The starting design was a nanobody (VHH) that found no well-defined position on its target, a bacterial winged helix-turn-helix transcriptional regulator. All structures and binding effects described here were computed, not measured.

Target sequence: MKKPNKDAVGGPVALTCRSEETGPLRDLLAKIGDKWSILLMVSLSRRPGYRARFSELQRLIDGISQRMLTTTLRQLERDGLLSRHVFAEVPPRVEYELTPLGLSLLEPMRTLVHWIGSNWDVIKEARVGFDHRIR

Starting design: QVQLVESGGGLVQPGGSLRLSCAASGFTFEDYIMNWVRQPPGKGLEWVSDINEDGDYKTYVDSVEGRFTIIRDNDKKMVYLQMTSLKTEDTAVYYCAKDQYDDENDRLTHEGQGTQVTVSS

Folding the sequences together gives this model.
């Protein structure tokens, strides 16, 4: 006597196949897969108050250029994942902070990174096998 | 040496328009986010607007959104603030400012004298 299977489908998100619906989703997914966006959000998440100044971020993110850091900050700001704060001091002070939305994105990203790490040896072996069969 | 020189201020009536200019030198202008800040009489500095390096992403404080437009010209090393529908509460000294990216001064640099905007009937 076989036990019934658990319900197979019930995932919280289904990607759509319509082109007009995939454009904005694809753009956001590209940011999630972007090395600099990941490193920037992770770096901010480790700072007190989830905030940092530009020079702190540049030191924490090895190899990032000034242009790449400003571009990444503005892209994340545009999507509401972080905010830029200008404080009325003399001279005015600037900080960058993860928003609650930006912070909430880190857990899905950690889950994906964990999956990659857990499966990397299997993936490597598949790549080697494929490459030996075709070339 | 960083230099920022503001101009274009003046006295206008409510509902009027002005265009502020900022000439920049002493740094690689196109690599920096540029800002306008203002200081109303007897008050501290207030951020007004910023514009990214390429000029295609702009933000504004709520009180000026829809009335002010920030513009940059990387070839001429200029930043502008086109102001319309001016109100008496827009009266302030206006400064342009560059984002600062060094270790000790992650702040806006506002090195100029500013330009006075007075909105009065």

Residues were numbered sequentially along each chain, without an antibody numbering scheme. Each step edited the template, meaning the best design up to that point.

Step 1 made Y101Q. Without a settled pose, binder Tyr101 had no identifiable partners. Basically, the edit pushed predicted binding downward. The variant also lacked a reliable pose, so contacts could not explain the loss.

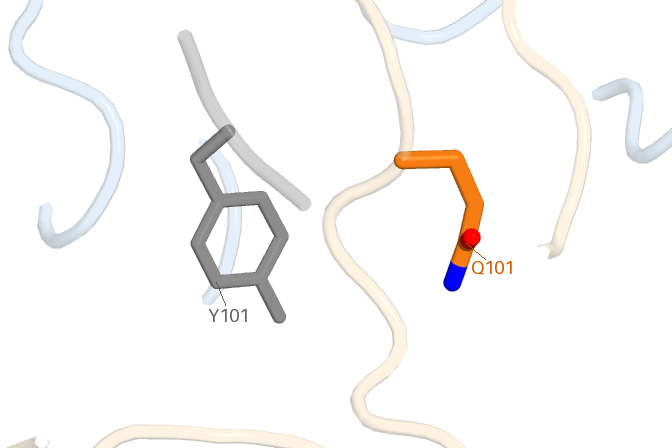
Y101Q, with the old binder laid onto the new pose, the old side chain gray, the new one orange, and no target residue (otherwise blue) close enough to draw. Dashes in these pictures mark polar contacts in a single prediction; the text counts only contacts that most of the models share.

Step 2 made R107E at binder Arg107, whose partners were equally uncertain. The substitution was about neutral for predicted affinity. The nanobody still had no clear placement, and the template stayed unchanged.

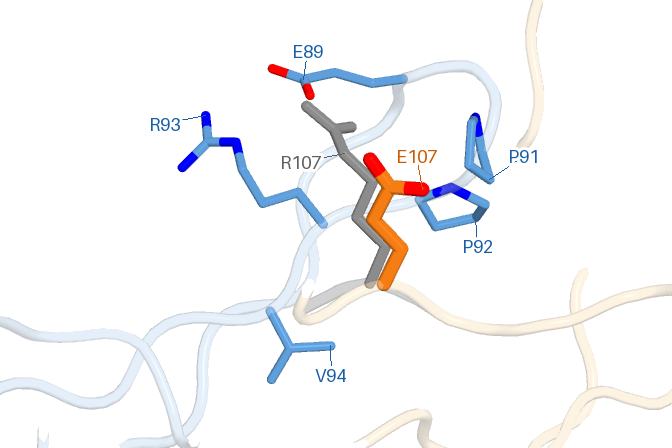
R107E with target Glu89, Pro91, Pro92, Arg93 and Val94.

Step 3 made N52D+Q100N, again with no earlier contacts to go on. The modelled consequence for complex formation was a gain, and this became the template. A defined pose emerged, with binder Asp52 against target Arg74 and binder Asn100 making no lasting contact. An acid plausibly suited this arginine-rich surface, but neither edit was tested alone.

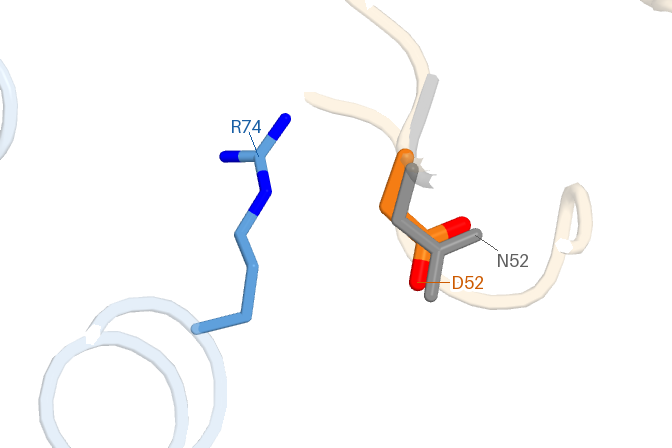
N52D with target Arg74.

Step 4 made D52W, replacing the aspartate that rested on target Arg74. Following the edit, the complex was predicted to be less stable. The pose became uncertain again, suggesting that this position needed a small side chain, a negative charge, or both.

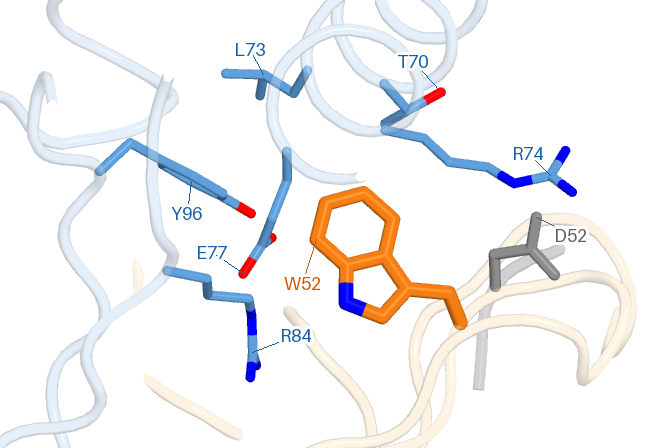
D52W with target Thr70, Leu73, Arg74, Glu77, Arg84 and Tyr96.

Step 5 made T59D+D106R. Binder Thr59 had grazed target Glu77, while binder Asp106 lay against target Arg53 and hydrogen-bonded to target Ser55. The pair pushed predicted binding sharply downward. No reliable pose remained, perhaps because each edit brought like charges together.

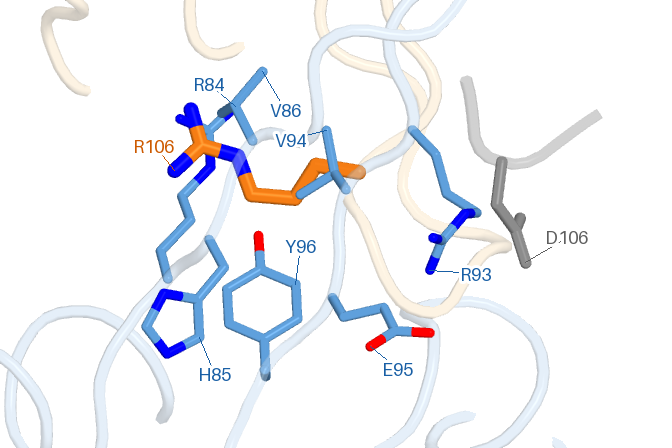
D106R, laid onto the earlier pose, with target Arg84 to Val86 and Arg93 to Tyr96.

Step 6 made D54A+D103Q, removing acids that formed salt bridges with target Arg67 and Arg59, respectively. The substitutions left predicted affinity about the same and were not kept. Binder Ala54 had no steady partner, and binder Gln103 only brushed target Ser55 and Arg59. These bridges may have contributed little, as is common where water competes for charges.

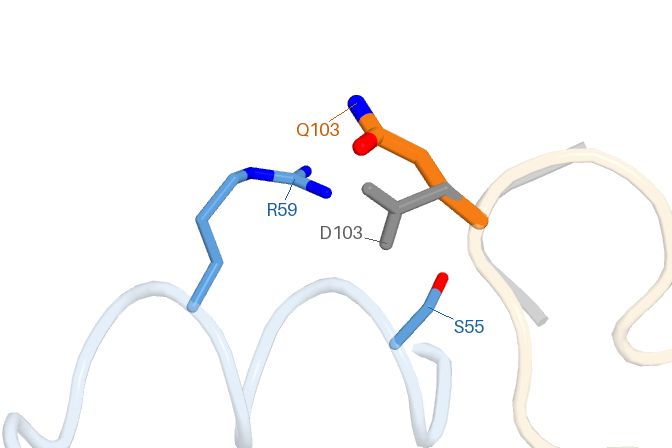
D103Q with target Ser55 and Arg59.

Step 7 made R107G. Binder Arg107 had lain along target Pro91, Pro92 and Arg93, bridged to target Glu89 and hydrogen-bonded to the target Pro91 backbone, with its charge near target Arg53 and Arg93. The computed consequence was a large gain, and the edit joined the template. Binder Gly107 made only glancing contacts, but binder Asp106 gained backbone-mediated hydrogen bonds with target Arg53 and Phe54, and binder Leu108 reached target Val86. Binder Leu45 and Asp52 lost touch with target Pro92 and Arg74, respectively. Removing bulk and repulsion probably let the loop settle; charge reversal had not helped in step 2, though on a different template.

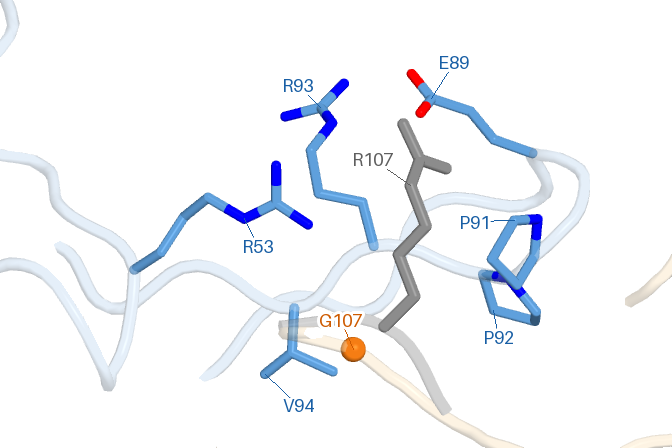
R107G with target Arg53, Glu89 and Pro91 to Val94.

Step 8 made E53L+Y57I. Binder Glu53 had touched target Arg67 and hydrogen-bonded to target Thr70; binder Tyr57 had leaned on target Arg74 and Arg78, hydrogen-bonding to the latter. Following these edits, the modelled complex was more stable, and both were carried forward. Binder Leu53 nestled against target Arg67 and Thr70, while binder Ile57 kept tyrosine's partners and hydrogen-bonded through its backbone to target Arg74. Binder Glu30 and Asp31 engaged target Arg67, and binder Tyr32 met target Gln66, although binder Tyr101 left target Thr70. Aliphatic side chains may have suited the arginines' hydrocarbon stems, but the edits' shares were not separable.

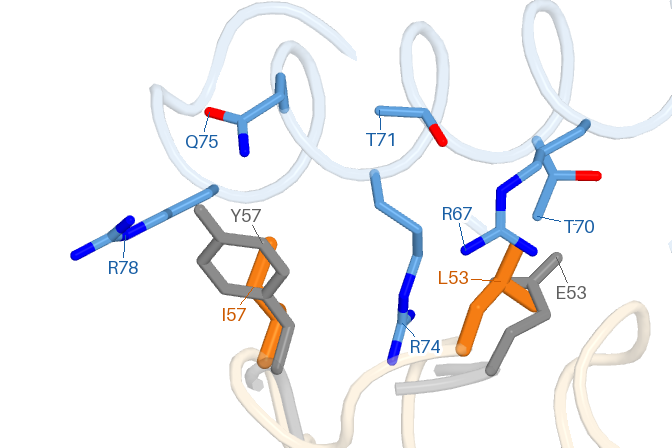
E53L+Y57I with target Arg67, Thr70, Arg74 and Arg78.

Step 9 made L53I+G107S. Binder Leu53 had covered target Arg67 and Thr70, and binder Gly107 had skimmed target Arg53 and Pro92 to Val94. Basically, the pair pushed predicted binding downward. Binder Ile53 retained only target Arg67, and binder Ser107 met target Pro91. Despite some new contacts elsewhere, binder Asp106 lost its hydrogen bonds to target Arg53 and Phe54, and binder Asp103 its salt bridge, suggesting a displaced loop.

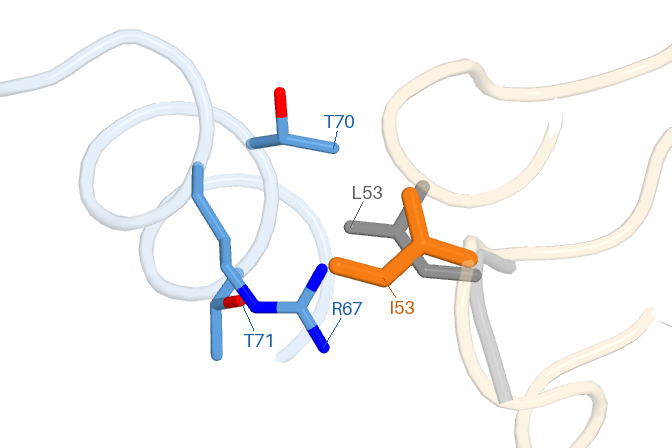
L53I with target Arg67, Thr70 and Thr71.

Step 10 made D99E, lengthening an acid paired with target Arg84. The substitution reduced predicted affinity. The salt bridge survived and binder Asp50 pressed against that arginine, but binder Leu108 lost target Val86. The extra methylene probably disturbed the local fit.

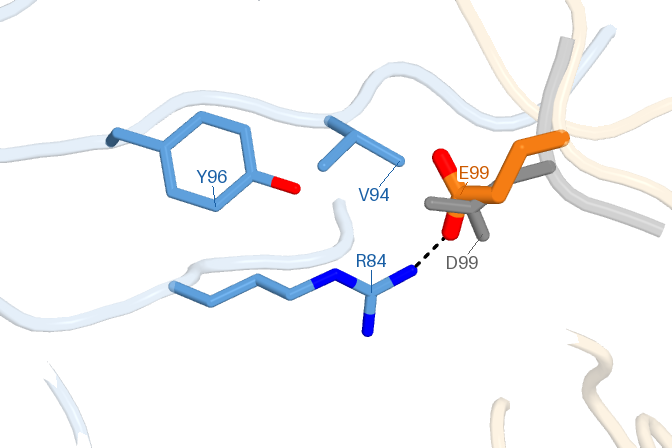
D99E with target Arg84, Val94 and Tyr96.

Step 11 made L53I+D54F, changing the leucine against target Arg67 and Thr70 and the acid bridged to target Arg67. For complex formation, the prediction was essentially no difference, so the template stood. Binder Ile53 again lost target Thr70, and binder Phe54 merely grazed target Arg67 and Thr71. This tolerance hinted that G107S had been the costlier edit in step 9.

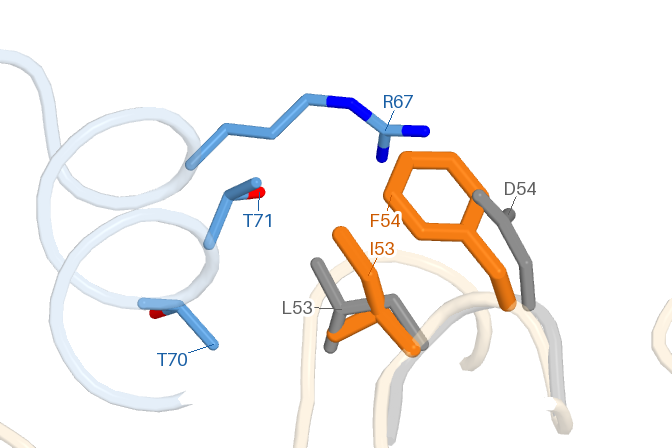
L53I+D54F with target Arg67, Thr70 and Thr71.

Step 12 made D106E at the aspartate hydrogen-bonded to target Arg53, Phe54 and Ser55. Afterward, the modelled complex was about equally stable, and the edit was not adopted. Binder Glu106 preserved the network and added a salt bridge to target Arg53, perhaps offset by the cost of ordering a longer side chain.

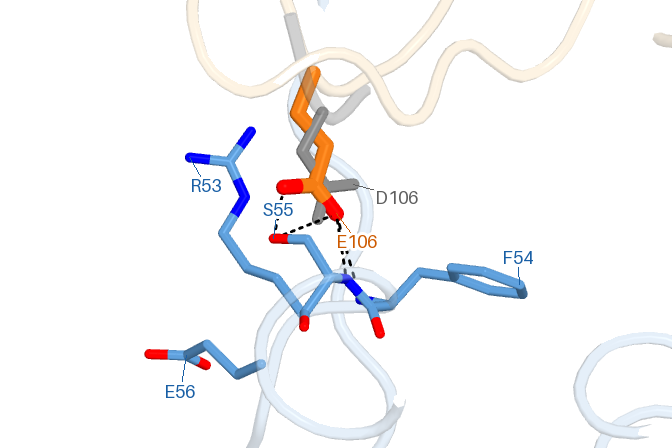
D106E with target Arg53, Phe54, Ser55 and Glu56.

Step 13 made D50R+D99E. Binder Asp50 had formed salt bridges with target Arg74 and Arg84, and binder Asp99 with the latter. The pair drove predicted binding steeply downward. The pose dissolved, which D99E alone had not caused, so placing a bulky cation between target arginines was the likely added problem.

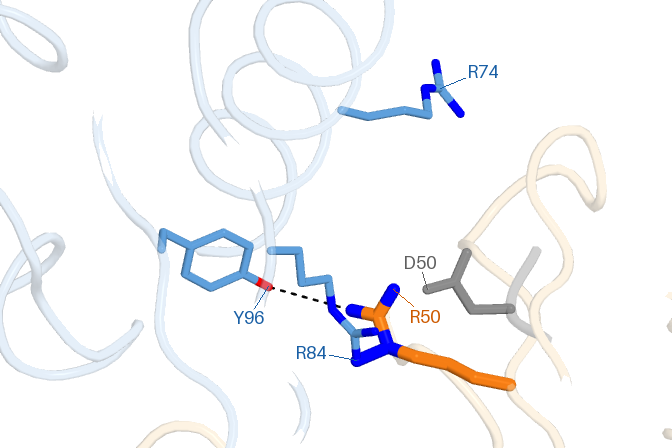
D50R with target Arg74, Arg84 and Tyr96.

Step 14 made E30Y+I51W. The backbone of binder Glu30 had hydrogen-bonded to target Arg67, and binder Ile51 had scarcely reached target Arg74. The substitutions reduced computed affinity. Both contacts persisted and binder Ile57 gained target Gln75, leaving the loss unexplained.

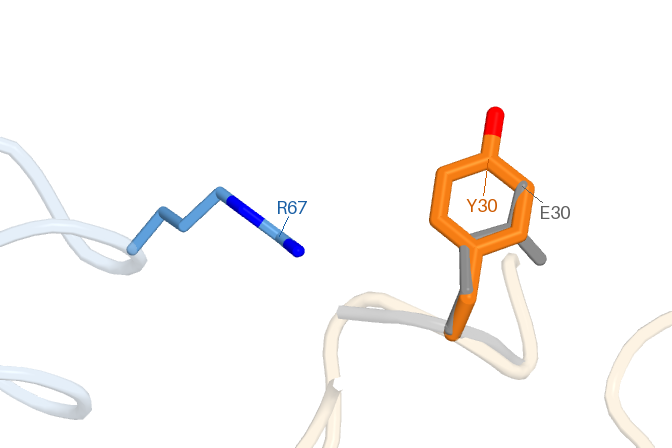
E30Y with target Arg67.

Step 15 made I33T, where isoleucine had rested on target Thr70 and Arg74. The expected consequence for complex formation was little difference, and the template remained. Binder Thr33 touched them only lightly and binder His110 left target Pro92, but new packing by binder Asp50 and Ile57 may have compensated.

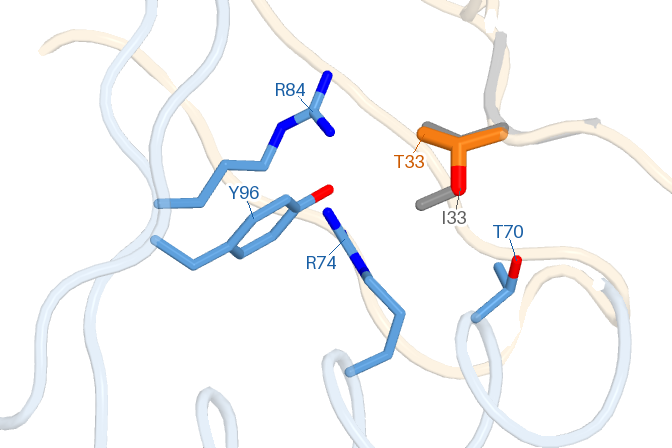
I33T with target Thr70, Arg74, Arg84 and Tyr96.

Step 16 made N35R+D54I. Binder Asn35 had hydrogen-bonded to target Arg84, and binder Asp54 had paired with target Arg67. Following the edits, the complex was predicted to be far less stable. It had no dependable pose. Since binder position 54 had tolerated alanine and phenylalanine in other pairs, crowding and repulsion between binder Arg35 and target Arg84 seemed the likelier cause, though this was not isolated.

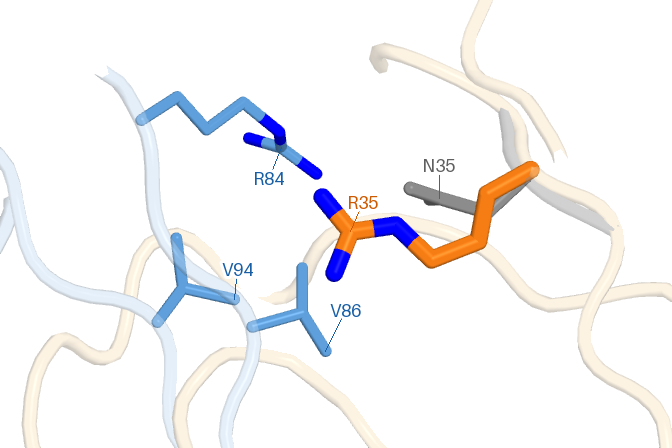
N35R, laid onto the earlier pose, with target Arg84, Val86 and Val94.

Step 17 made E30D+G107Y, changing the glutamate whose backbone bonded to target Arg67 and the glycine skimming target Arg53 and Pro92 to Val94. Basically, this pushed predicted binding downward. Binder Asp30 kept the bond and binder Tyr107 met target Pro91. Despite added packing elsewhere, binder Asp106 lost its backbone bond to target Arg53, and binder His110 left target Pro92. As in step 9, a side chain at binder position 107 may have shifted the loop.

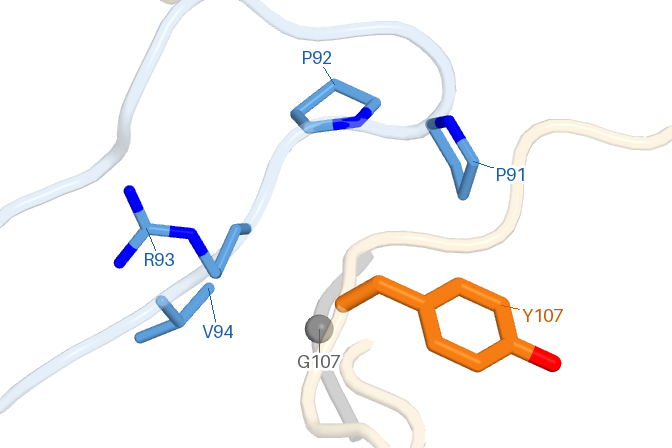
G107Y with target Pro91, Pro92, Arg93 and Val94.

The best design was the template from step 8, carrying N52D+E53L+Y57I+Q100N+R107G. It had a confidently modelled interface and far better predicted binding than the start.

Final design: QVQLVESGGGLVQPGGSLRLSCAASGFTFEDYIMNWVRQPPGKGLEWVSDIDLDGDIKTYVDSVEGRFTIIRDNDKKMVYLQMTSLKTEDTAVYYCAKDNYDDENDGLTHEGQGTQVTVSS

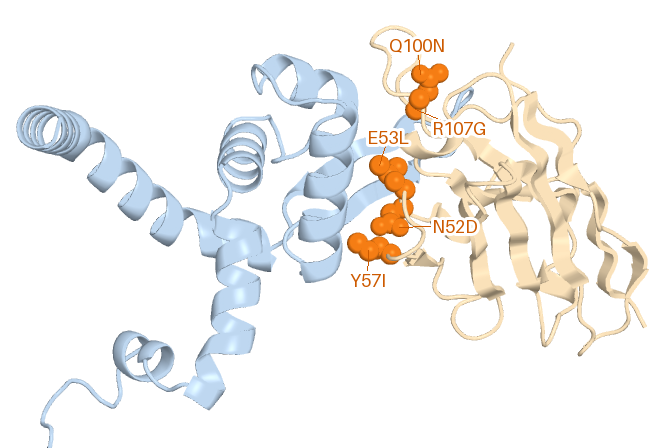
The final complex, with the target pale blue, the binder pale orange and side chains that differ from the start as orange spheres.

Overall, the predictions favored a binder that met the target's arginines with short acidic or polar side chains: binder Asn35, Asp50, Asp52 and Asp99 around target Arg74 and Arg84. Beside these, they favored the aliphatic pair of binder Leu53 and Ile57 along the target helix spanning Arg67 to Arg78. In the binder's long loop, they favored either acid at 106 for hydrogen bonding to target Arg53 through Ser55, and glycine at 107, with binder Leu108 lying on target Val86, Pro92 and Val94. Binder positions 33, 54 and 103 appeared more forgiving. The changes to avoid, several inferred only from paired edits, were arginine at binder positions 35, 50, 106 or 107, tryptophan at 52, a longer acid at 99, glutamine for tyrosine at 101, and added bulk at 107.